Mutating an antibody Fv against a Rhizobacter DUF1566 protein

The surface this antibody covers on its target, a DUF1566 domain-containing protein from Rhizobacter sp., is a patchwork of loops and strands. It includes a glycine-rich loop, exposed tryptophans and histidines, charges of both signs, and the tail of the sequence shown.

The target sequence is: MDDWSKSFLSLRTVRGHFDGGPWTASVDRWGGERHQAMQCLAQHASSEAATAAQIAKWMGPPEQRLRCPSVECTAFSATAGNTSEVWVYHWRGAHDRLGFVMTAGRVRAASWAYVGE

The starting Fv is: VH: DVQLQESGPSLVKPSQTLSLTCSVTGDSITSDRWSWIRKFPGNRLEYMGFVLGDGKVRYNPSLKSRISITRDTSKNQYYLDLNSVTTEDTATYYCANRGLAYWGQGTLVTVSA VL: DIVLTQSPATLSVTPGNSVSLSCRASQSVDKKLHWYQQKSHESPRLLIKYASHLESGIPSRFSGSGSGTDFTLSINSVETEDFGMYFCQQSYKFPSTFGGGTKLEIK

The predicted pose of the binder on its target:
């Protein structure tokens, strides 16, 4: 867990192609270091029903907190009855985003939204 | 670095299926998002759809019942199939990746009786 | 779908002069607006990504600005190699859409 958290937090500061910088394999490549770290963190958070505090410890503050229900929440399949919010972490320039679907401060599911170009 | 090249027939009859191949060198098709775009006569561009590194696809709703994007990872190729074409599908077809930073050279497909 | 309207449709310019091309979106696309050049018989070439970021290998005479609905591509001191078509593209909502283009031609 600590290795994936450390990797993500370090790579989160790197400006890749989708953030206006040069193409950078560690942050832009599908299945690359950043993507893999986020997938592993998402899987762990889902299996543990992680608290909001645990997610913040592993990944830092989210880029966005979506109040549900809303059109934006449907992008993350956040349609279950008591979904209160989605914590959104960007992978590639807000195009490819990881959402933690929260109920009462705990992760119910982790969901990816891939917008495309 | 990455190179993309479209191939397939340049002439297709109405009601047939338009089938194109994008051959990729310099990277694996499992490492990116791979797109099809077309340019009609008169300079109108249309984003057709993409396939992700894990094989999931997304299609422009305007084409959803006619379009299929598939891939063969062992050949490092991905494919466009467009069913039931009409003369309005005459266009130059492009494959592209990396946020549309890299494009193939394009292939003109004419739909004509 | 988000409609991108480019103006003018054609822009005639003498090499050495500077120009600005406009792209207007039917709704906010934040900064998810990109600019391409396409010369005759060539593929589109990415110039500017995310409104204002110059793609690697593109000359610094190209620049972009804007956010939300109004975007501008500027070319300082147009060179003869710059003539051709220019397209904007939004990546804010799927499906991605393109503007109708501006033709930059010699005066």
């Amino acid at each position: 867990m600590d290795d994936w958290s450390k990797s993500f937090l370090s790579l989160r500061t790197v400006r890749g192609h989708f953030d206006g910088g040069p193409w950078t394999a560690s942050v832009d490549r599908w299945g690359g270091e950043r993507h893999q770290a986020m997938q592993c963190l998402a899987q762990h958070a889902s299996s543990e029903a992680a608290t909001a505090a645990q997610i913040a410890k592993w990944m830092g503050p989210p880029e966005q907190r979506l109040r549900c229900p809303s059109v934006e929440c449907t992008a993350f399949s956040a349609t279950a009855g008591n979904t209160s919010e989605v914590w959104v972490y960007h992978w590639r320039g807000a195009h490819d985003r990881l959402g933690f679907v929260m109920t009462a401060g705990r992760v119910r599911a982790a969901s990816w939204a891939y917008v495309g170009e | 670095d990455v190179q993309l090249q479209e191939s397939g027939p340049s002439l297709v009859k109405p009601s047939q299926t338009l089938s194109l191949t994008c051959s990729v060198t310099g990277d694996s098709i499992t490492s990116d998002r791979w797109s099809w775009i077309r340019k009609f006569p008169g300079n109108r561009l249309e984003y057709m759809g993409f396939v992700l590194g894990d094989g999931k696809v997304r299609y422009n709703p305007s084409l959803k019942s006619r379009i299929s994007i598939t891939r063969d990872t062992s050949k490092n190729q991905y494919y466009l199939d467009l069913n039931s074409v009409t003369t309005e599908d005459t266009a130059t077809y492009y494959c592209a990746n990396r946020g549309l930073a890299y494009w193939g050279q394009g292939t003109l497909v004419t739909v004509s009786a | 779908d988000i409609v991108l309207t480019q103006s003018p449709a054609t822009l005639s310019v003498t090499p050495g002069n500077s120009v600005s091309l406009s792209c207007r979106a039917s709704q906010s696309v934040d900064k998810k607006l990109h600019w391409y050049q396409q010369k005759s018989h060539e593929s589109p070439r990415l110039l500017i990504k995310y409104a204002s970021h110059l793609e690697s290998g593109i000359p610094s005479r190209f620049s972009g600005s804007g956010s939300g609905t109004d975007f501008t591509l500027s070319i300082n001191s147009v060179e003869t190699e710059d003539f051709g078509m220019y397209f904007c593209q939004q990546s804010y909502k799927f499906p991605s859409t393109f503007g109708g283009g501006t033709k930059l031609e010699i005066k």

Numbering runs sequentially along each chain. Nothing here is measured: the structures are predicted, and every effect on binding is a computational judgement of the modelled interface.

The first step is heavy-chain L100Q, in CDR-H3, where the leucine rests against the target's Glu117. In the L100Q variant, predicted recognition of the target is poorer than in the running best, here the starting design. The glutamine version cannot be placed on the target with confidence. A nonpolar side chain may support this part of the loop better than an amide. Leucine stays.

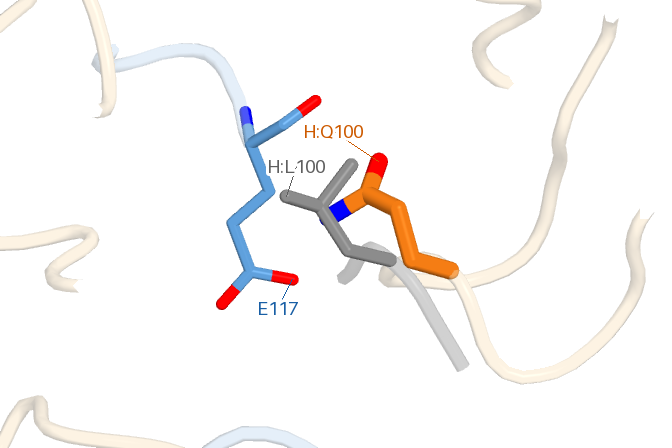
Heavy-chain L100Q beside target Glu117, with the old side chain gray, the new one orange and target residues blue. Throughout, dashed lines are the polar contacts of just the one model drawn; a bond that most other predictions lack is treated as absent in the text.

Light-chain Y92K changes a CDR-L3 tyrosine that only grazes the target's Val115. The predicted outcome is a gain in binding. The lysine is just as peripheral, so the contacts do not explain the gain. Y92K joins the running best.

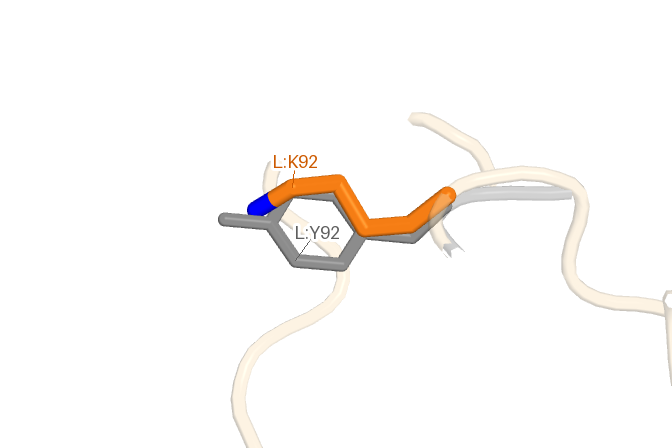
Light-chain Y92K, with no target residue close enough to draw.

Heavy-chain S31G removes a CDR-H1 side chain. The serine lies against the target's Arg29 and makes a main-chain hydrogen bond with the backbone of Trp30. With S31G, the modelled complex seems far more loosely bound, and no reliable arrangement emerges. Glycine could make the same backbone bond, but it gives up the side-chain packing and probably makes the loop too flexible. Serine stays.

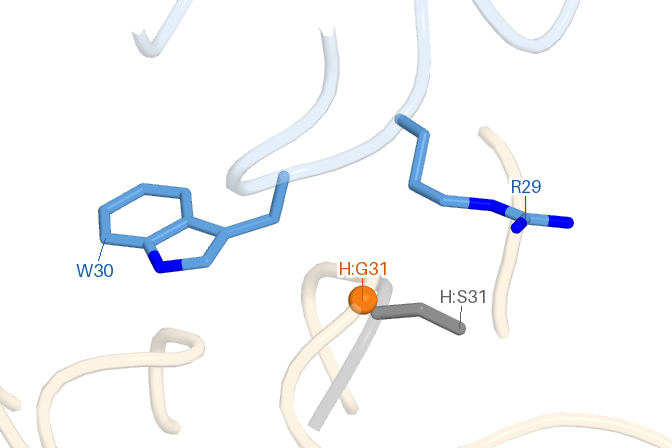
Heavy-chain S31G with target Arg29 and Trp30.

Light-chain K49Q alters a framework lysine that reaches the target's glycine-rich loop, hydrogen bonding to His17 and the backbone of Gly21 while leaning on His17 and Gly20. Predicted binding with K49Q worsens sharply. The variant has no dependable binding geometry. Glutamine can donate hydrogen bonds, but it is shorter and neutral, and may be unable to serve both partners. The mutation is dropped.

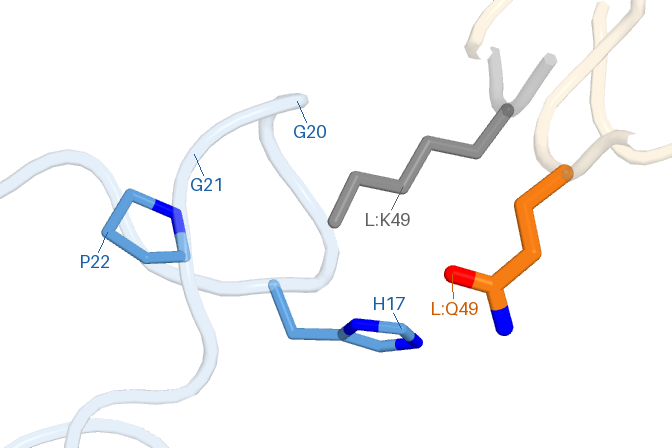
Light-chain K49Q with target His17, Gly20, Gly21 and Pro22.

Light-chain K49H puts a ring in place of the same lysine, with its bonds to the target's His17 and Gly21. In this variant, computed recognition is much poorer than in the running best, and the placement is again uncertain. Both replacements lack lysine's reach and dependable positive charge, which suggests that this loop wants a long, flexible, cationic donor. Lysine stays.

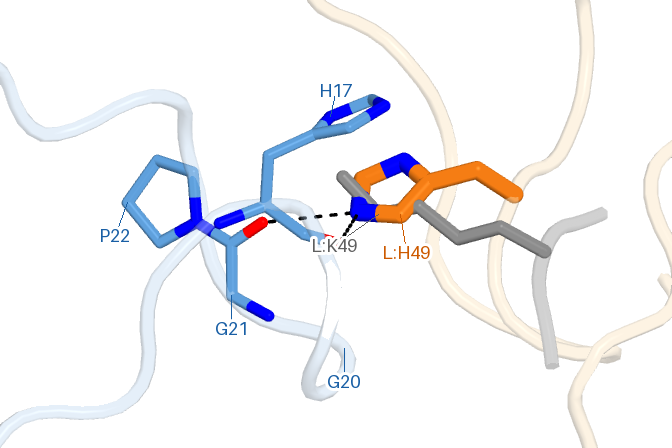
Light-chain K49H with target His17, Gly20, Gly21 and Pro22.

Heavy-chain G53F adds a large side chain in CDR-H2, where the glycine just brushes the target's Trp30. The predicted outcome is a loss of binding. The phenylalanine does settle against the target's Trp30 and His35, but neighbouring heavy-chain Asp54 loses its own contact with Trp30. The ring seems to win its packing by disturbing the loop, and it is not kept.

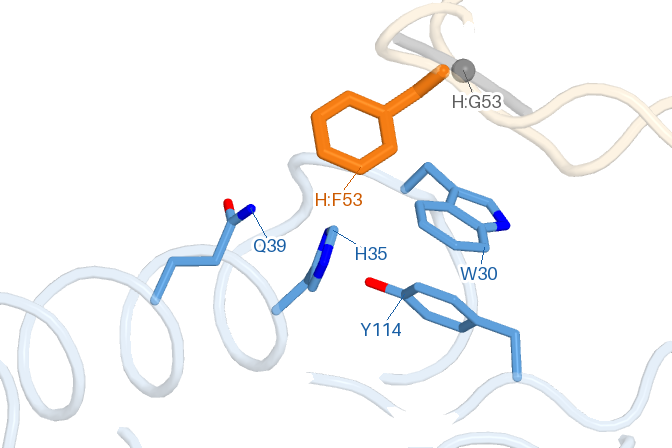
Heavy-chain G53F with target Trp30, His35, Gln39 and Tyr114.

Heavy-chain D32Y replaces a CDR-H1 aspartate in glancing contact with the target's Trp23, Trp30 and Arg92. With D32Y, the complex is predicted to be far more loosely bound, and its geometry is unresolved. Tyrosine may be too large for the space between these residues, and it removes a negative charge near the target's arginine. Aspartate stays.

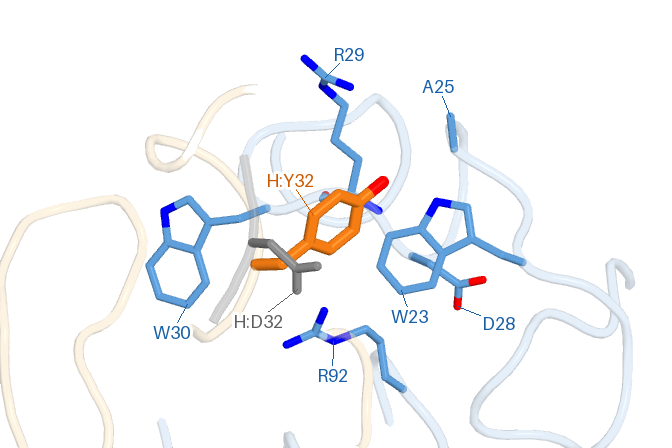
Heavy-chain D32Y laid onto the earlier design's pose, with target residues including Trp23, Trp30 and Arg92.

Heavy-chain R98Y changes a CDR-H3 arginine that lies against the target's Trp23 and hydrogen bonds through its own backbone to His17. Predicted binding with R98Y worsens greatly, leaving no trustworthy model of the complex. Arginine against tryptophan can make a favorable cation–π interaction, which a neutral, rigid tyrosine would not reproduce. Arginine stays.

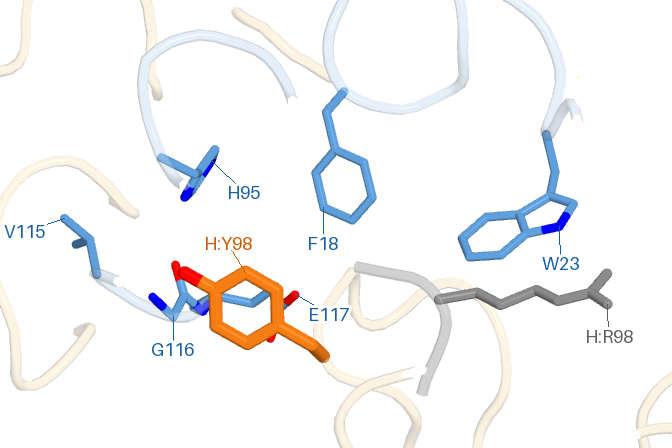
Heavy-chain R98Y laid onto the earlier design's pose, with target residues including Phe18, Trp23 and Glu117.

Heavy-chain L52N swaps a CDR-H2 leucine, in contact with the target's Trp30 and Tyr114, for a smaller polar residue. In the L52N variant, predicted recognition is greatly improved over the running best. The asparagine keeps Trp30 and lets go of Tyr114, and heavy-chain Arg58 loses its bond to the Tyr114 backbone. Heavy-chain Arg33 and Leu100 stop packing against the target's Glu117, while light-chain Ser96 gains a backbone-to-backbone hydrogen bond with it. Perhaps the smaller residue lets the target's tail seat better, though the contacts alone hardly explain so large a gain. L52N is carried forward with light-chain Y92K.

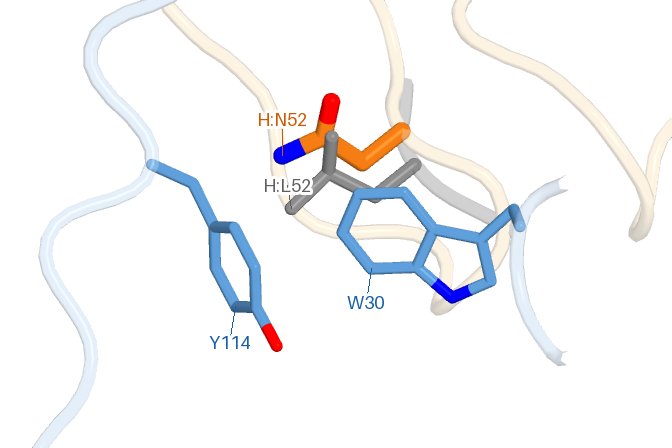
Heavy-chain L52N with target Trp30 and Tyr114.

Heavy-chain G99P stiffens CDR-H3 at a glycine that skims the target's His17, Phe18 and Glu117. The computed outcome is a large loss of binding. Proline presses against Phe18 and Glu117, but light-chain Ser96 loses its new backbone bond to Glu117. The ring probably nudges the target's tail out of position or restricts the antibody loop. Glycine stays.

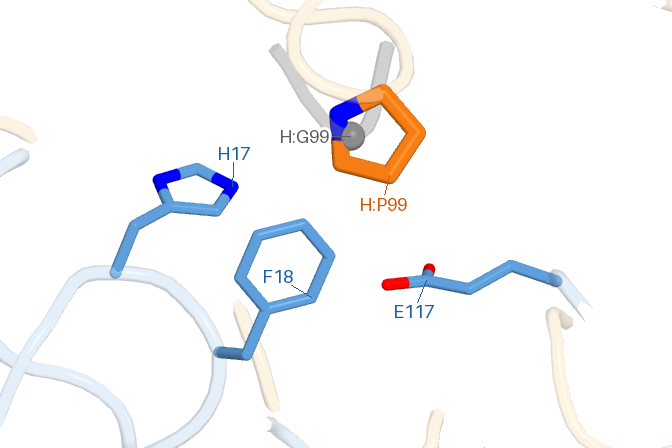
Heavy-chain G99P with target His17, Phe18 and Glu117.

Heavy-chain R33P replaces a CDR-H1 arginine that forms salt bridges with the target's Asp96 and Glu117 and touches Gly116, while sitting near the like charge of Arg92. With R33P, the modelled complex seems much more loosely bound, and no convincing pose is found. Proline can make neither salt bridge and also constrains the backbone, which likely outweighs any relief from repulsion. Arginine stays.

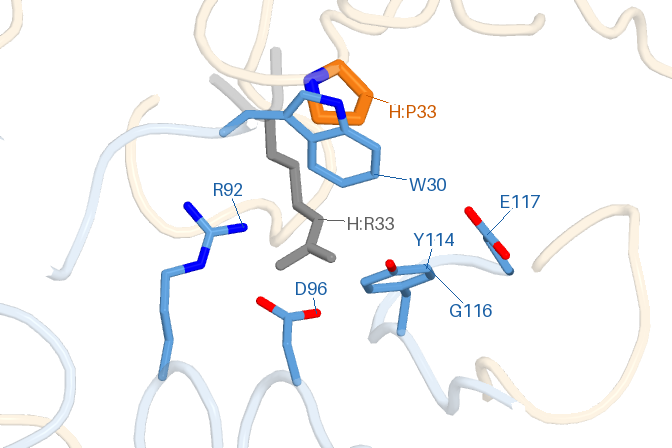
Heavy-chain R33P with target residues including Arg92, Asp96, Gly116 and Glu117.

Light-chain S96R puts a long cation in CDR-L3, where the serine bonds backbone to backbone with the target's Glu117. Predicted binding with S96R holds about level. The arginine lies along Glu117 and hydrogen bonds to its backbone. Light-chain Tyr50 also gains packing and a hydrogen bond with Glu117, and the light-chain Lys92 backbone bonds to the target's His95. However, heavy-chain Arg33 loses its salt bridge to Glu117, so the gains and the loss plausibly cancel. The running best keeps serine.

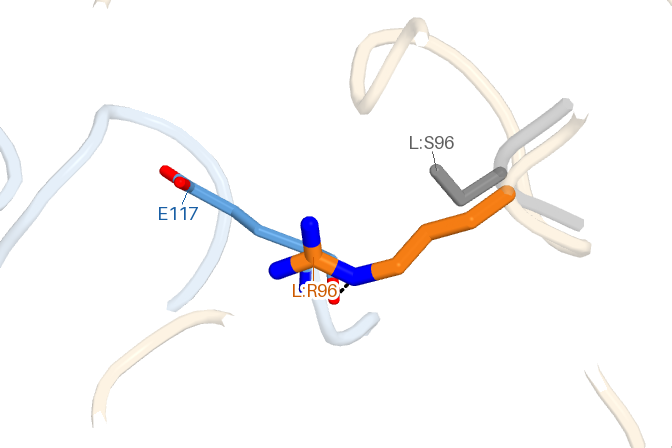
Light-chain S96R with target Glu117.

Light-chain K32E reverses the charge of a CDR-L1 lysine resting on the target's His95. In the K32E variant, predicted recognition is improved over the running best. Glutamate keeps the packing and adds a hydrogen bond to His95, and heavy-chain Asp32 now forms a salt bridge with the target's Arg92. A carboxylate is a natural acceptor for a histidine NH, which may account for the gain. K32E becomes part of the running best.

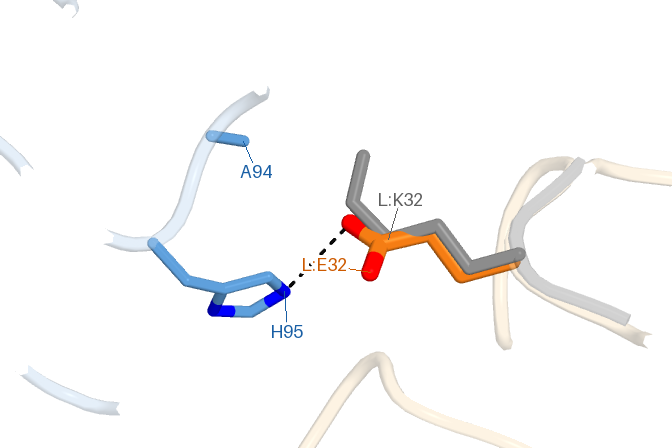
Light-chain K32E with target Ala94 and His95.

Heavy-chain G53E puts an acid at the CDR-H2 glycine that lightly touches the target's Trp30. The predicted outcome is a severe loss of binding. The glutamate lies on Trp30 and pairs with the target's Arg92, but heavy-chain Asp32 loses both its salt bridge to Arg92 and its contact with Trp23. Heavy-chain Ser31 trades its backbone bond with Trp30 for a hydrogen bond to the target's Arg29, whose positive charge now sits near heavy-chain Arg98. As with phenylalanine, a large side chain here appears to displace its neighbours. Glycine stays.

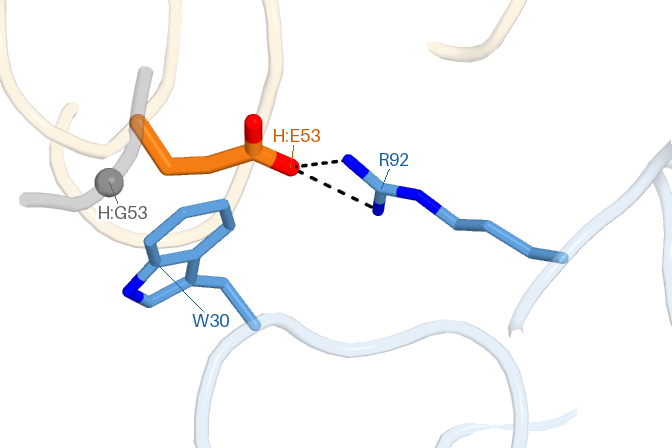
Heavy-chain G53E with target Trp30 and Arg92.

Heavy-chain D54S shortens and neutralizes a CDR-H2 aspartate that sits against the target's Trp30. With D54S, the predicted complex seems more loosely bound. Serine still touches Trp30, and light-chain Phe94 picks up the target's Gly116, so the contacts offer no clear reason for the loss. Aspartate stays.

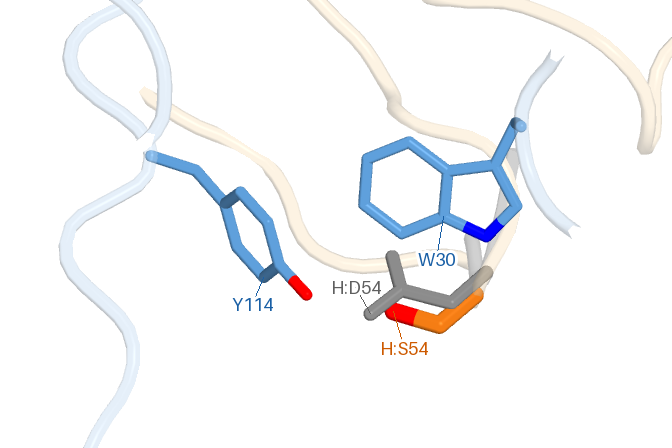
Heavy-chain D54S with target Trp30 and Tyr114.

Heavy-chain R98Y comes up again, now in a design that includes heavy-chain L52N and light-chain K32E. The arginine still lies on the target's Trp23, its backbone bonded to His17. Predicted binding worsens sharply, again without a reliable placement. The intervening mutations do not seem to make the arginine dispensable, and it stays.

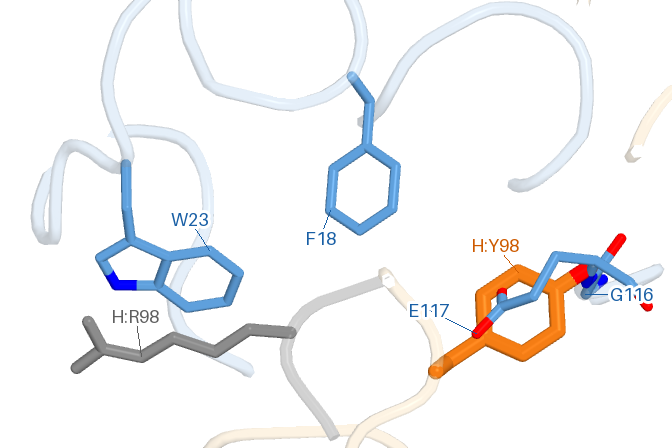
Heavy-chain R98Y laid onto the earlier design's pose, with target Phe18, Trp23, Gly116 and Glu117.

Heavy-chain R98F offers a ring with no hydroxyl in place of that arginine beside the target's Trp23 and His17. In the R98F variant, computed recognition is far poorer than in the running best, and the pose is uncertain. Since both aromatics fare badly, the likely problem is the missing charge or the rigid ring, rather than tyrosine's hydroxyl. The mutation is dropped.

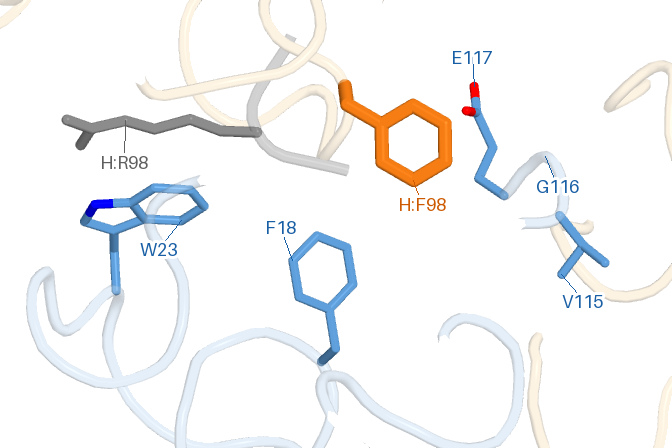
Heavy-chain R98F with target residues including Phe18, Trp23 and Glu117.

The best design overall carries heavy-chain L52N with light-chain Y92K and K32E. Its interface is modelled with confidence, and it is predicted to bind far better than the starting Fv.

Its sequence is: VH: DVQLQESGPSLVKPSQTLSLTCSVTGDSITSDRWSWIRKFPGNRLEYMGFVNGDGKVRYNPSLKSRISITRDTSKNQYYLDLNSVTTEDTATYYCANRGLAYWGQGTLVTVSA VL: DIVLTQSPATLSVTPGNSVSLSCRASQSVDKELHWYQQKSHESPRLLIKYASHLESGIPSRFSGSGSGTDFTLSINSVETEDFGMYFCQQSKKFPSTFGGGTKLEIK

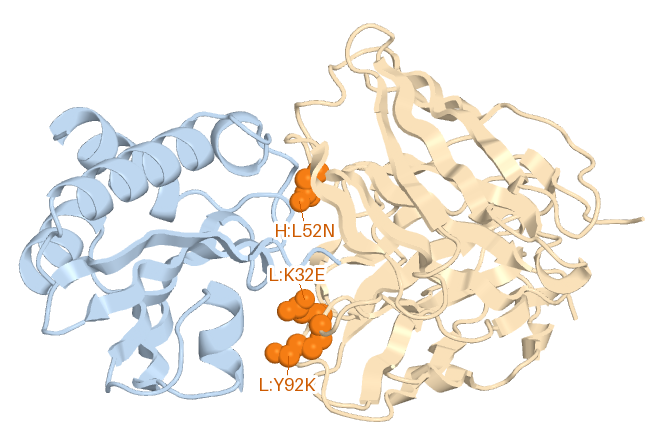
The whole final complex, with the target pale blue, the binder pale orange and side chains that differ from the start as orange spheres.

The predictions favor a binder that meets this target with well-placed charges and hydrogen bonds. They favor arginine at heavy-chain 33 for the target's Asp96 and Glu117, arginine at heavy-chain 98 against Trp23, and lysine at light-chain 49 for His17 and the glycine-rich loop. Acids suit heavy-chain 32, facing the target's Arg92, and light-chain 32, facing His95. Around the target's Trp30, the preference is for compact heavy-chain residues: Ser31, Asn52, Gly53 and Asp54. Light-chain Ser96 suffices to hold the Glu117 backbone, while heavy-chain Leu100 and light-chain Lys92 are favored despite little direct contact in the final model.

The predictions argue against aromatics at heavy-chain 32 and 98, large side chains at heavy-chain 53, proline at heavy-chain 33 and 99, glycine at heavy-chain 31, and shorter, neutral residues at light-chain 49. On this surface, a new contact does not appear to help when it costs an established one nearby.